# Side-chain choices in a minibinder for a polyketide cyclase

The target is a polyketide cyclase from Actinomycetes.

Target sequence: MKRAFEVSTVIDRPIAEVWRELTDWERAPRWMKGVESMHADPGTEVGATLAFRARGKTRESHISALEPGRSLTLISEQGSVTARYSYLLEAAGDRTRARLTADVEVRGFPWTLLGPLIRTAMRRTDSRQLADFRTVISRERLP

Starting binder sequence: SMFKNLKKAGLYNPNKYSDEELIALIEEEVEYLMDLIKSGKASKKEIKEAAENLLELIKDFIEEL

The two are predicted to dock like this:
């Protein structure tokens, strides 16, 4: 896979609170742009399916790796494209450093020629997700 | 190209296209762009427009990924 983007932010919340919000799938629409609902089946564990609705369509992502309280990896696939989103949390005193990396694999001609364009489009679409998460979880603790 | 014609007619709606239909539009636009480049006769404007159309299709594809 090739890297589409990597972003980091510092969240003024303890890591346990950040992890709880990150994995509260029913609240994901508050910070995942375009997502109407999301559920994990059977729960937050490796091999689970994240079923969600976006723009009137049902989509799936899968939890491919998990270190409870620390890291989570999601895999999504459409046609010749596979995307991997990895979230990593690290304690920074009373704060949390969060990192999101997005990687892409493209298979088959002519799709392999589109690799750079797909990575650019992914960066433009999703690189703000972590900042949106930070904004929402900070605001929702205060409403 | 099919994408250009759909846009011109106001019929392009990525929310209503199947994954297969969107993939087909992308593949056709790639072929069109490659043909423009191979011809050696396409203007910079024509190549830019085809590339911008392909980018738009890819953005829509990513939003459904």
């Amino acid at each position: 896979m090739k890297r589409a983007f990597e972003v980091s932010t510092v969240i003024d919340r303890p890591i346990a609170e950040v992890w709880r919000e990150l994995t509260d799938w029913e609240r994901a629409p508050r910070w995942m742009k375009g997502v109407e609902s999301m559920h994990a089946d059977p729960g937050t564990e490796v091999g689970a399916t994240l079923a969600f609705r976006a723009r009137g369509k049902t989509r799936e992502s899968h939890i491919s790796a998990l270190e409870p309280g620390r890291s989570l990896t999601l895999i999504s696939e459409q046609g010749s494209v596979t995307a991997r989103y990895s979230y990593l949390l690290e304690a920074a005193g009373d704060r949390t450093r969060a990192r999101l990396t997005a990687d892409v694999e493209v298979r088959g001609f002519p799709w392999t020629l589109l690799g750079p364009l797909i990575r650019t489009a992914m960066r433009r679409t999703d690189s703000r997700q972590l900042a949106d998460f930070r904004t929402v979880i900070s605001r929702e603790r205060l409403p | 190209s099919m994408f250009k014609n759909l846009k011109k007619a106001g019929l392009y709606n990525p929310n209503k296209y199947s994954d297969e239909e969107l993939i087909a539009l992308i593949e056709e636009e790639v072929e069109y762009l490659m043909d423009l480049i191979k011809s050696g006769k396409a203007s910079k404007k024509e190549i830019k427009e085809a590339a911008e159309n392909l980018l738009e299709l890819i953005k829509d594809f990513i939003e459904e990924l």

Every structure and binding effect here is computed, and nothing is measured.

## 1. Is E27D/F61R better, worse or a tie?

Worse, by prediction, so the starting design remains the incumbent. There, binder E27 hydrogen-bonds to target W111, while binder F61 rests against target Q78, V81 and W111. The candidate has no reliable bound structure. A charge in the ring's largely nonpolar surroundings is a plausible cause, but the shorter acid may also contribute.

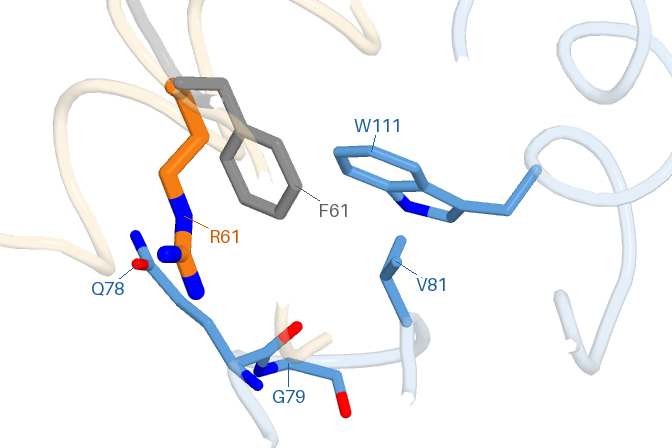
F61R overlaid on the incumbent's pose, with the old side chain gray, the new one orange and target Q78, G79, V81 and W111 blue. Throughout, dashed lines are the polar contacts of just the one model drawn; a bond that most other predictions lack is treated as absent in the text.

## 2. Could E64D give the binder a tighter hold?

Yes, a far tighter predicted hold, and this candidate becomes the incumbent. Binder E64, at the end of the third helix, forms salt bridges with target R55 and K57. Aspartate, one carbon shorter, pairs with target R55 and R59 and touches A54. Binder D60 and F61 also gain backbone hydrogen bonds to target R55 and Q78, respectively, suggesting that the shorter acid lets the helix settle more snugly.

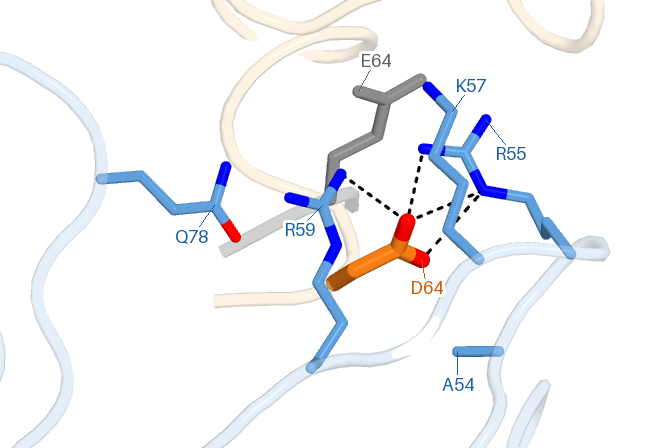
E64D among target A54, R55, K57 and R59.

## 3. Is I58R/K59Y/L65F likely to gain or lose affinity?

It is predicted to lose a great deal. Binder I58 lies against target L114, L117 and I118, binder K59 only grazes the target, and binder L65 sits by target Q78 and V81. The candidate cannot be placed with confidence. Arginine seems ill suited to the hydrophobic patch around position 58, though no replacement is tested alone.

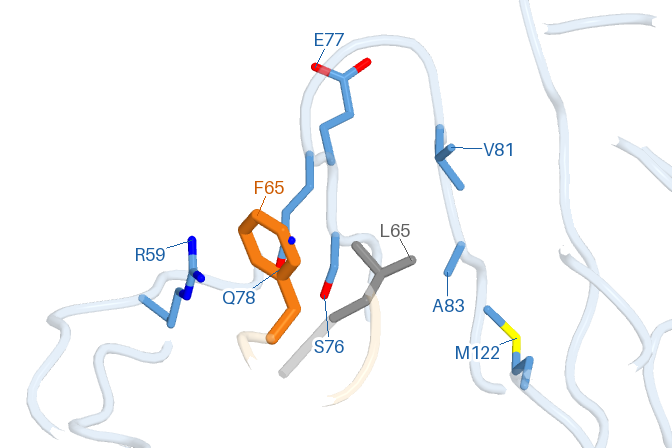
L65F overlaid on the incumbent's pose, near target S76, Q78, V81 and A83.

## 4. Where does E27W/L55Q/D64W stand relative to the incumbent?

Far behind in predicted binding. The replacements remove the binder acid that bonds to target W111, the leucine touching target L117 and the aspartate pairing with target R55 and R59. No dependable complex emerges, so any of these losses, or the bulk of two tryptophans, could be responsible.

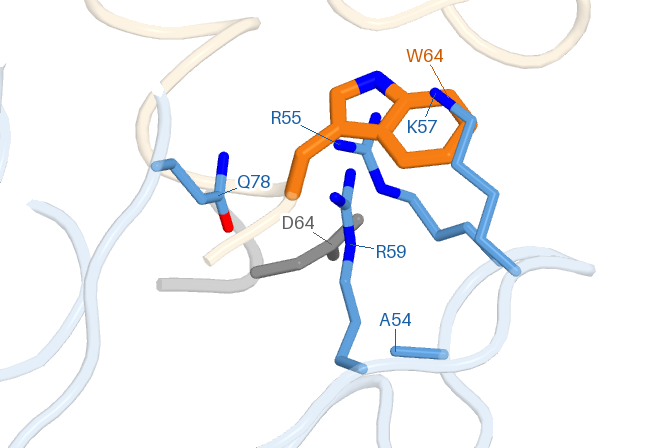
D64W overlaid on the incumbent's pose, beside target R55, K57 and R59.

## 5. Does Y17E/F61L rate as better, worse or a tie?

Far worse, as modelled. Binder position 17 keeps its hydrogen bond to target K57, which runs through the backbone. Binder L61 still touches target Q78 and W111 but lacks F61's backbone bond to Q78. Leucine may fill this space less well than a flat ring, although the added charge at 17 could matter too.

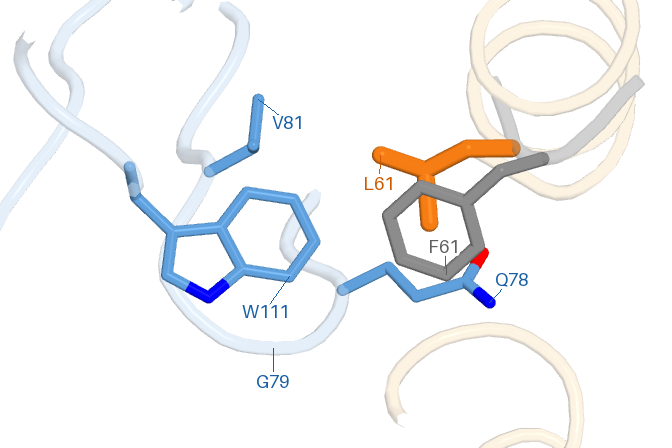
F61L beside target Q78, G79, V81 and W111.

## 6. Could I62V/E63K tighten the binder's hold?

No, the computed hold is looser. Binder V62 keeps isoleucine's contacts with target A121 and M122 and adds I118. Binder K63 stays against target R55, but the glutamate's salt bridge is gone. Two neighboring positive charges are the likelier problem, since the packing at 62 survives.

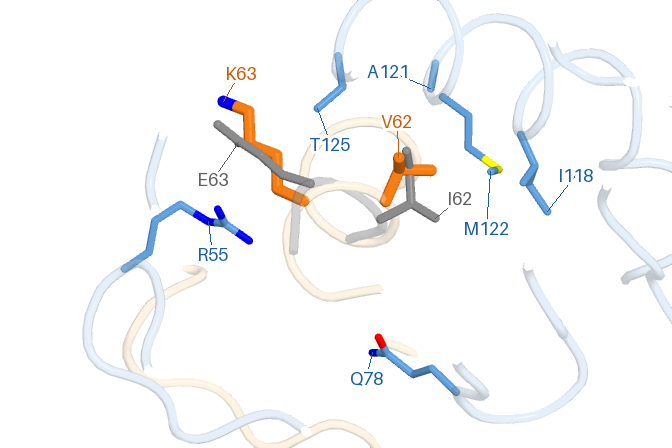
I62V/E63K with target R55, I118, A121 and M122.

## 7. Should L65S gain or lose affinity?

A large loss is predicted. L65, the binder's last residue, nestles against target S76, E77, Q78, V81 and A83, with a backbone hydrogen bond to Q78. With serine, no convincing binding arrangement appears. This lone replacement suggests that nonpolar bulk here anchors the end of the chain.

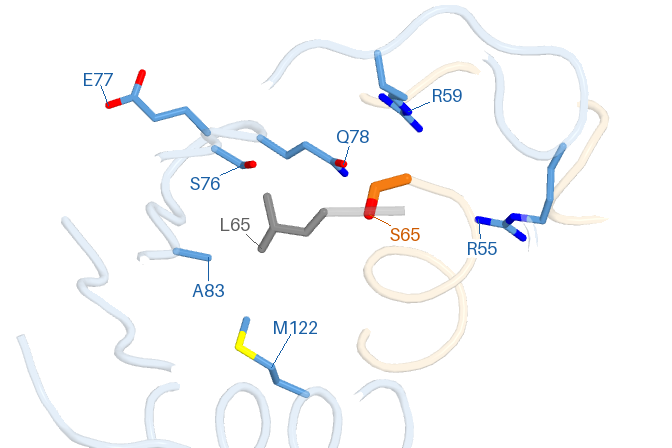
L65S overlaid on the incumbent's pose, near target S76, E77, Q78 and A83.

## 8. Where does I23L/F61M/E63H place against the incumbent?

Far behind, according to the prediction. Binder I23 and F61 both lean on target W111, and binder E63 pairs with target R55. The candidate's position on the target is uncertain. Reshaping the cover over the tryptophan and removing an acid may both cost binding, but their effects cannot be separated.

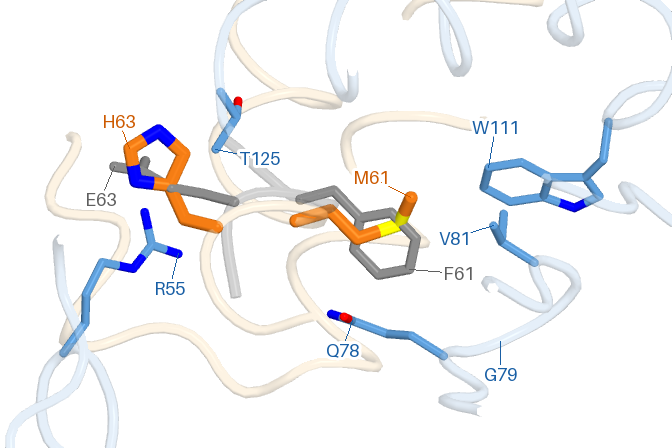
F61M/E63H with target R55, Q78, V81 and W111.

## 9. Which describes N15F/Y17L/D64A: better, worse or a tie?

Worse is the prediction. The binder's loop positions keep their partners, with 15 against target R55 and 17 bonded through the backbone to target K57. Binder A64 makes a backbone hydrogen bond to target R59 but cannot form the aspartate's salt bridges, which probably explains part of the decline.

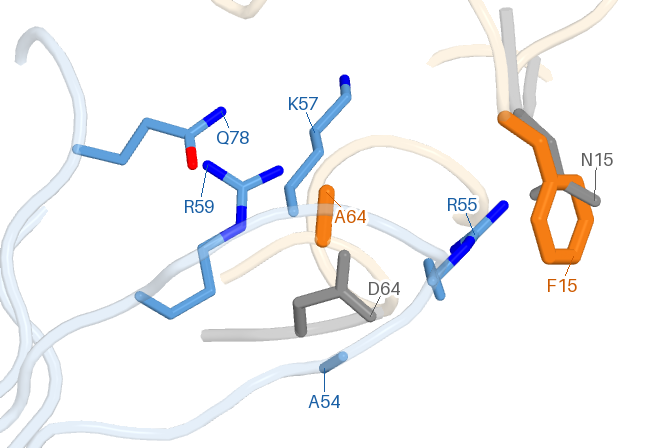
N15F/D64A near target A54, R55, K57 and R59.

## 10. Could E27D/D64S grip the target more tightly?

No, the modelled grip is much looser. Binder D27 preserves the hydrogen bond to target W111 but loses glutamate's packing against it. Binder S64 offers hydrogen bonds to target R55 and R59 in place of salt bridges. Length at 27 and charge at 64 may each supply something that hydrogen bonding alone does not.

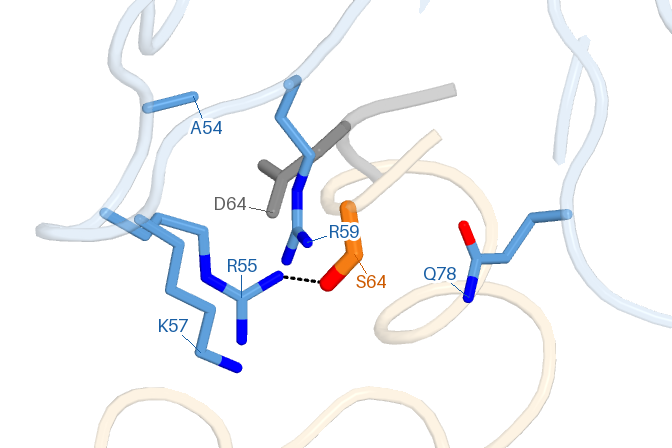
D64S among target A54, R55, K57 and R59.

## 11. Is affinity likely to rise or fall with D60M/E63Y?

It is expected to fall sharply. Binder M60 loses the aspartate's backbone bond to target R55 and finds no lasting partner. Binder Y63 spreads across target K33, G34 and R55 but gives up glutamate's salt bridge. The wider contact apparently cannot make up for removing two acids near a positively charged patch.

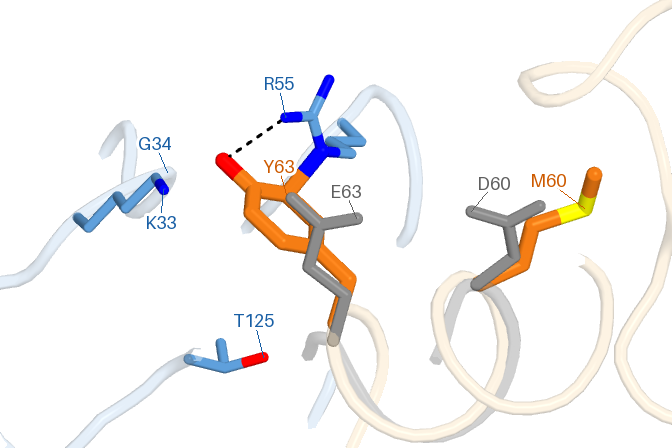
D60M/E63Y with target K33, G34 and R55.

## 12. How does N15E/F61H stand beside the incumbent?

About level in predicted binding, so the incumbent stays. Binder E15 touches target R55 as asparagine does. Binder H61 retains phenylalanine's contacts with target Q78 and W111 and hydrogen-bonds to the backbone of Q78. Candidates carrying arginine, leucine or methionine here all fall behind, hinting that a flat ring matters, though each includes other replacements.

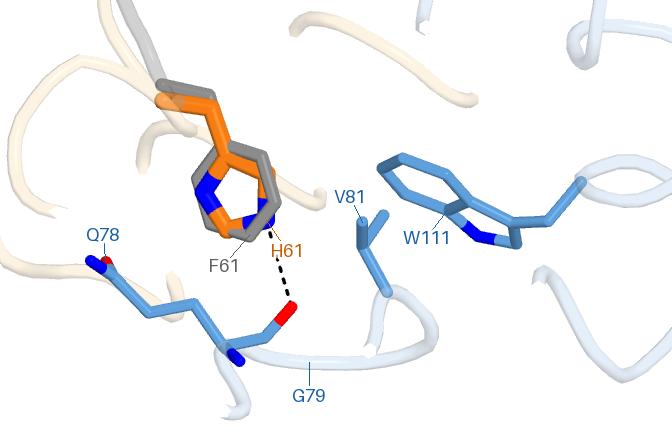
F61H beside target Q78, G79, V81 and W111.

## 13. Does Y17V/L55W/L65F come out better, worse or tied?

Better, as computed, and it becomes the incumbent. Binder L55 touches only target L117, whereas tryptophan extends along that helix to T120, A121 and R124. Binder F65 occupies leucine's site, and binder V17 keeps the backbone bond to target K57.

The tryptophan's broad face is a plausible source of the gain, but is not isolated. L65F also appears in candidate 3, so that loss more likely stems from I58R or K59Y.

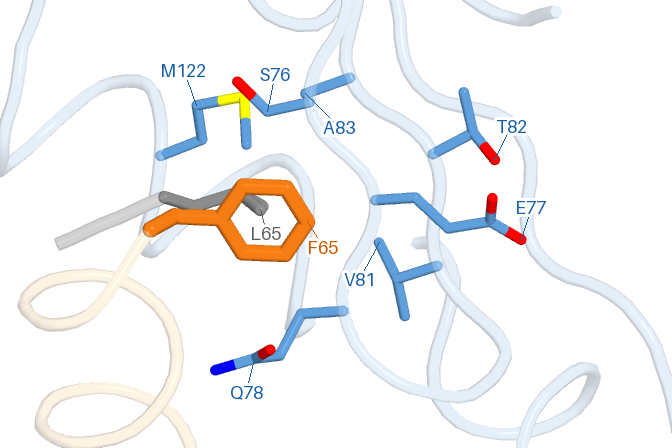
L65F against target S76, E77, Q78, V81 and A83.

## 14. Could D19S/I62V give a firmer hold on the target?

Yes, a firmer hold is predicted, and both replacements pass into the new incumbent. Binder position 19 trades a salt bridge with target R59 for a hydrogen bond to target Q78. Binder V62 keeps target A121 and M122 while exchanging T125 for I118, and binder F61 regains its backbone bond to target Q78.

Either replacement could drive the gain. Valine makes the same contacts in candidate 6, which points further to E63K as the liability there.

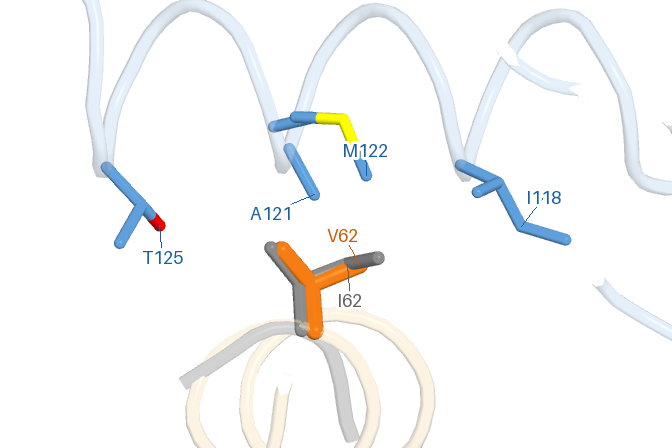
I62V among target I118, A121, M122 and T125.

## 15. Would W55L/F65N be expected to gain or lose affinity?

It is expected to lose heavily. Leucine at binder position 55 retreats to target L117 alone, giving up T120, A121 and R124. Binder N65 only skims the site that phenylalanine fills, losing target V81, A83 and M122. Both losses may count, and the second echoes the result for serine at 65.

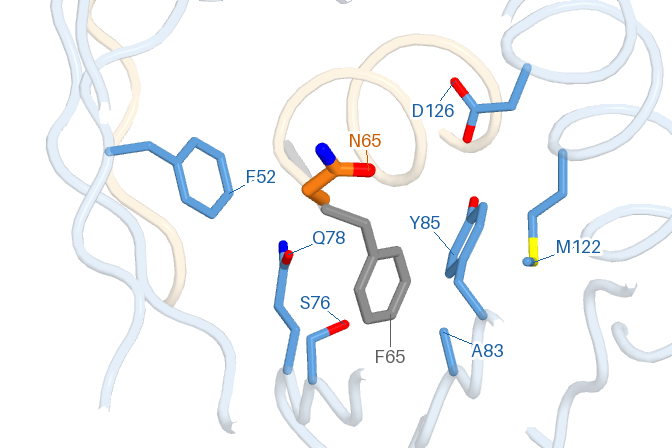
F65N near target F52, S76, Q78, A83 and M122.

## 16. Where does E27I/D60H/V62N rank against the incumbent?

Far behind, by prediction. Binder E27 bonds to target W111, binder D60 now just brushes target R55, and binder V62 sits among target I118, A121 and M122. The candidate yields no trustworthy placement. A polar amide in valine's hydrophobic site and the loss of the hydrogen-bonding group at 27 are both reasonable suspects.

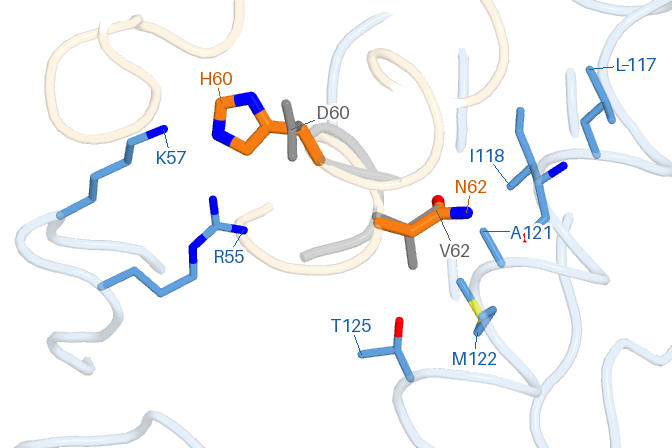
D60H/V62N overlaid on the incumbent's pose, with target R55, I118, A121 and M122.

## What does this target want from a binder?

The best design is candidate 14, which carries Y17V/D19S/L55W/I62V/E64D/L65F and is predicted to bind far better than the start, with a confidently modelled interface.

Final binder sequence: SMFKNLKKAGLYNPNKVSSEELIALIEEEVEYLMDLIKSGKASKKEIKEAAENLWELIKDFVEDF

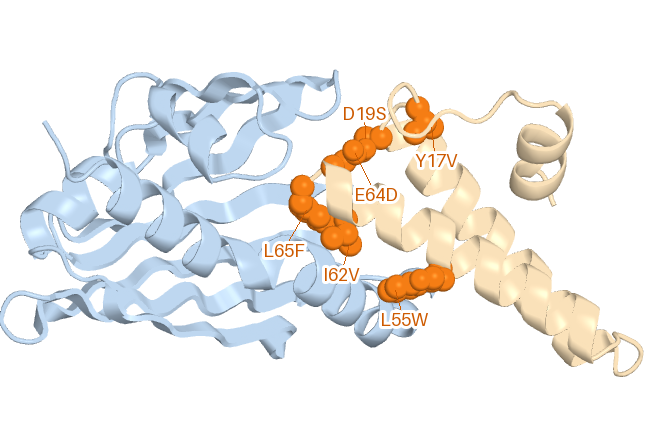
The final complex, with the target pale blue, the binder pale orange and side chains that differ from the start as orange spheres.

The predictions favor a hydrophobic binder face along the target's helical stretch from P110 to R124. Binder I23, I26 and E27 gather around target W111, with the glutamate adding a hydrogen bond. The binder's third helix fares best with a broad aromatic at 55, branched nonpolar residues at 58 and 62, and a ring at 61. Position 65 calls for leucine or phenylalanine.

Beside target R55, K57 and R59, the predictions favor acids at binder positions 63 and 64, especially aspartate at 64. In the final model that aspartate pairs with target R55 and K57, as the original glutamate does, so salt-bridge partners alone do not explain its advantage.

They disfavor a small polar residue at binder position 65. Less certainly, since these replacements come in groups, they also argue against arginine at 58 or 61, asparagine at 62, and giving up the glutamate at 27 or either acid at 63 and 64.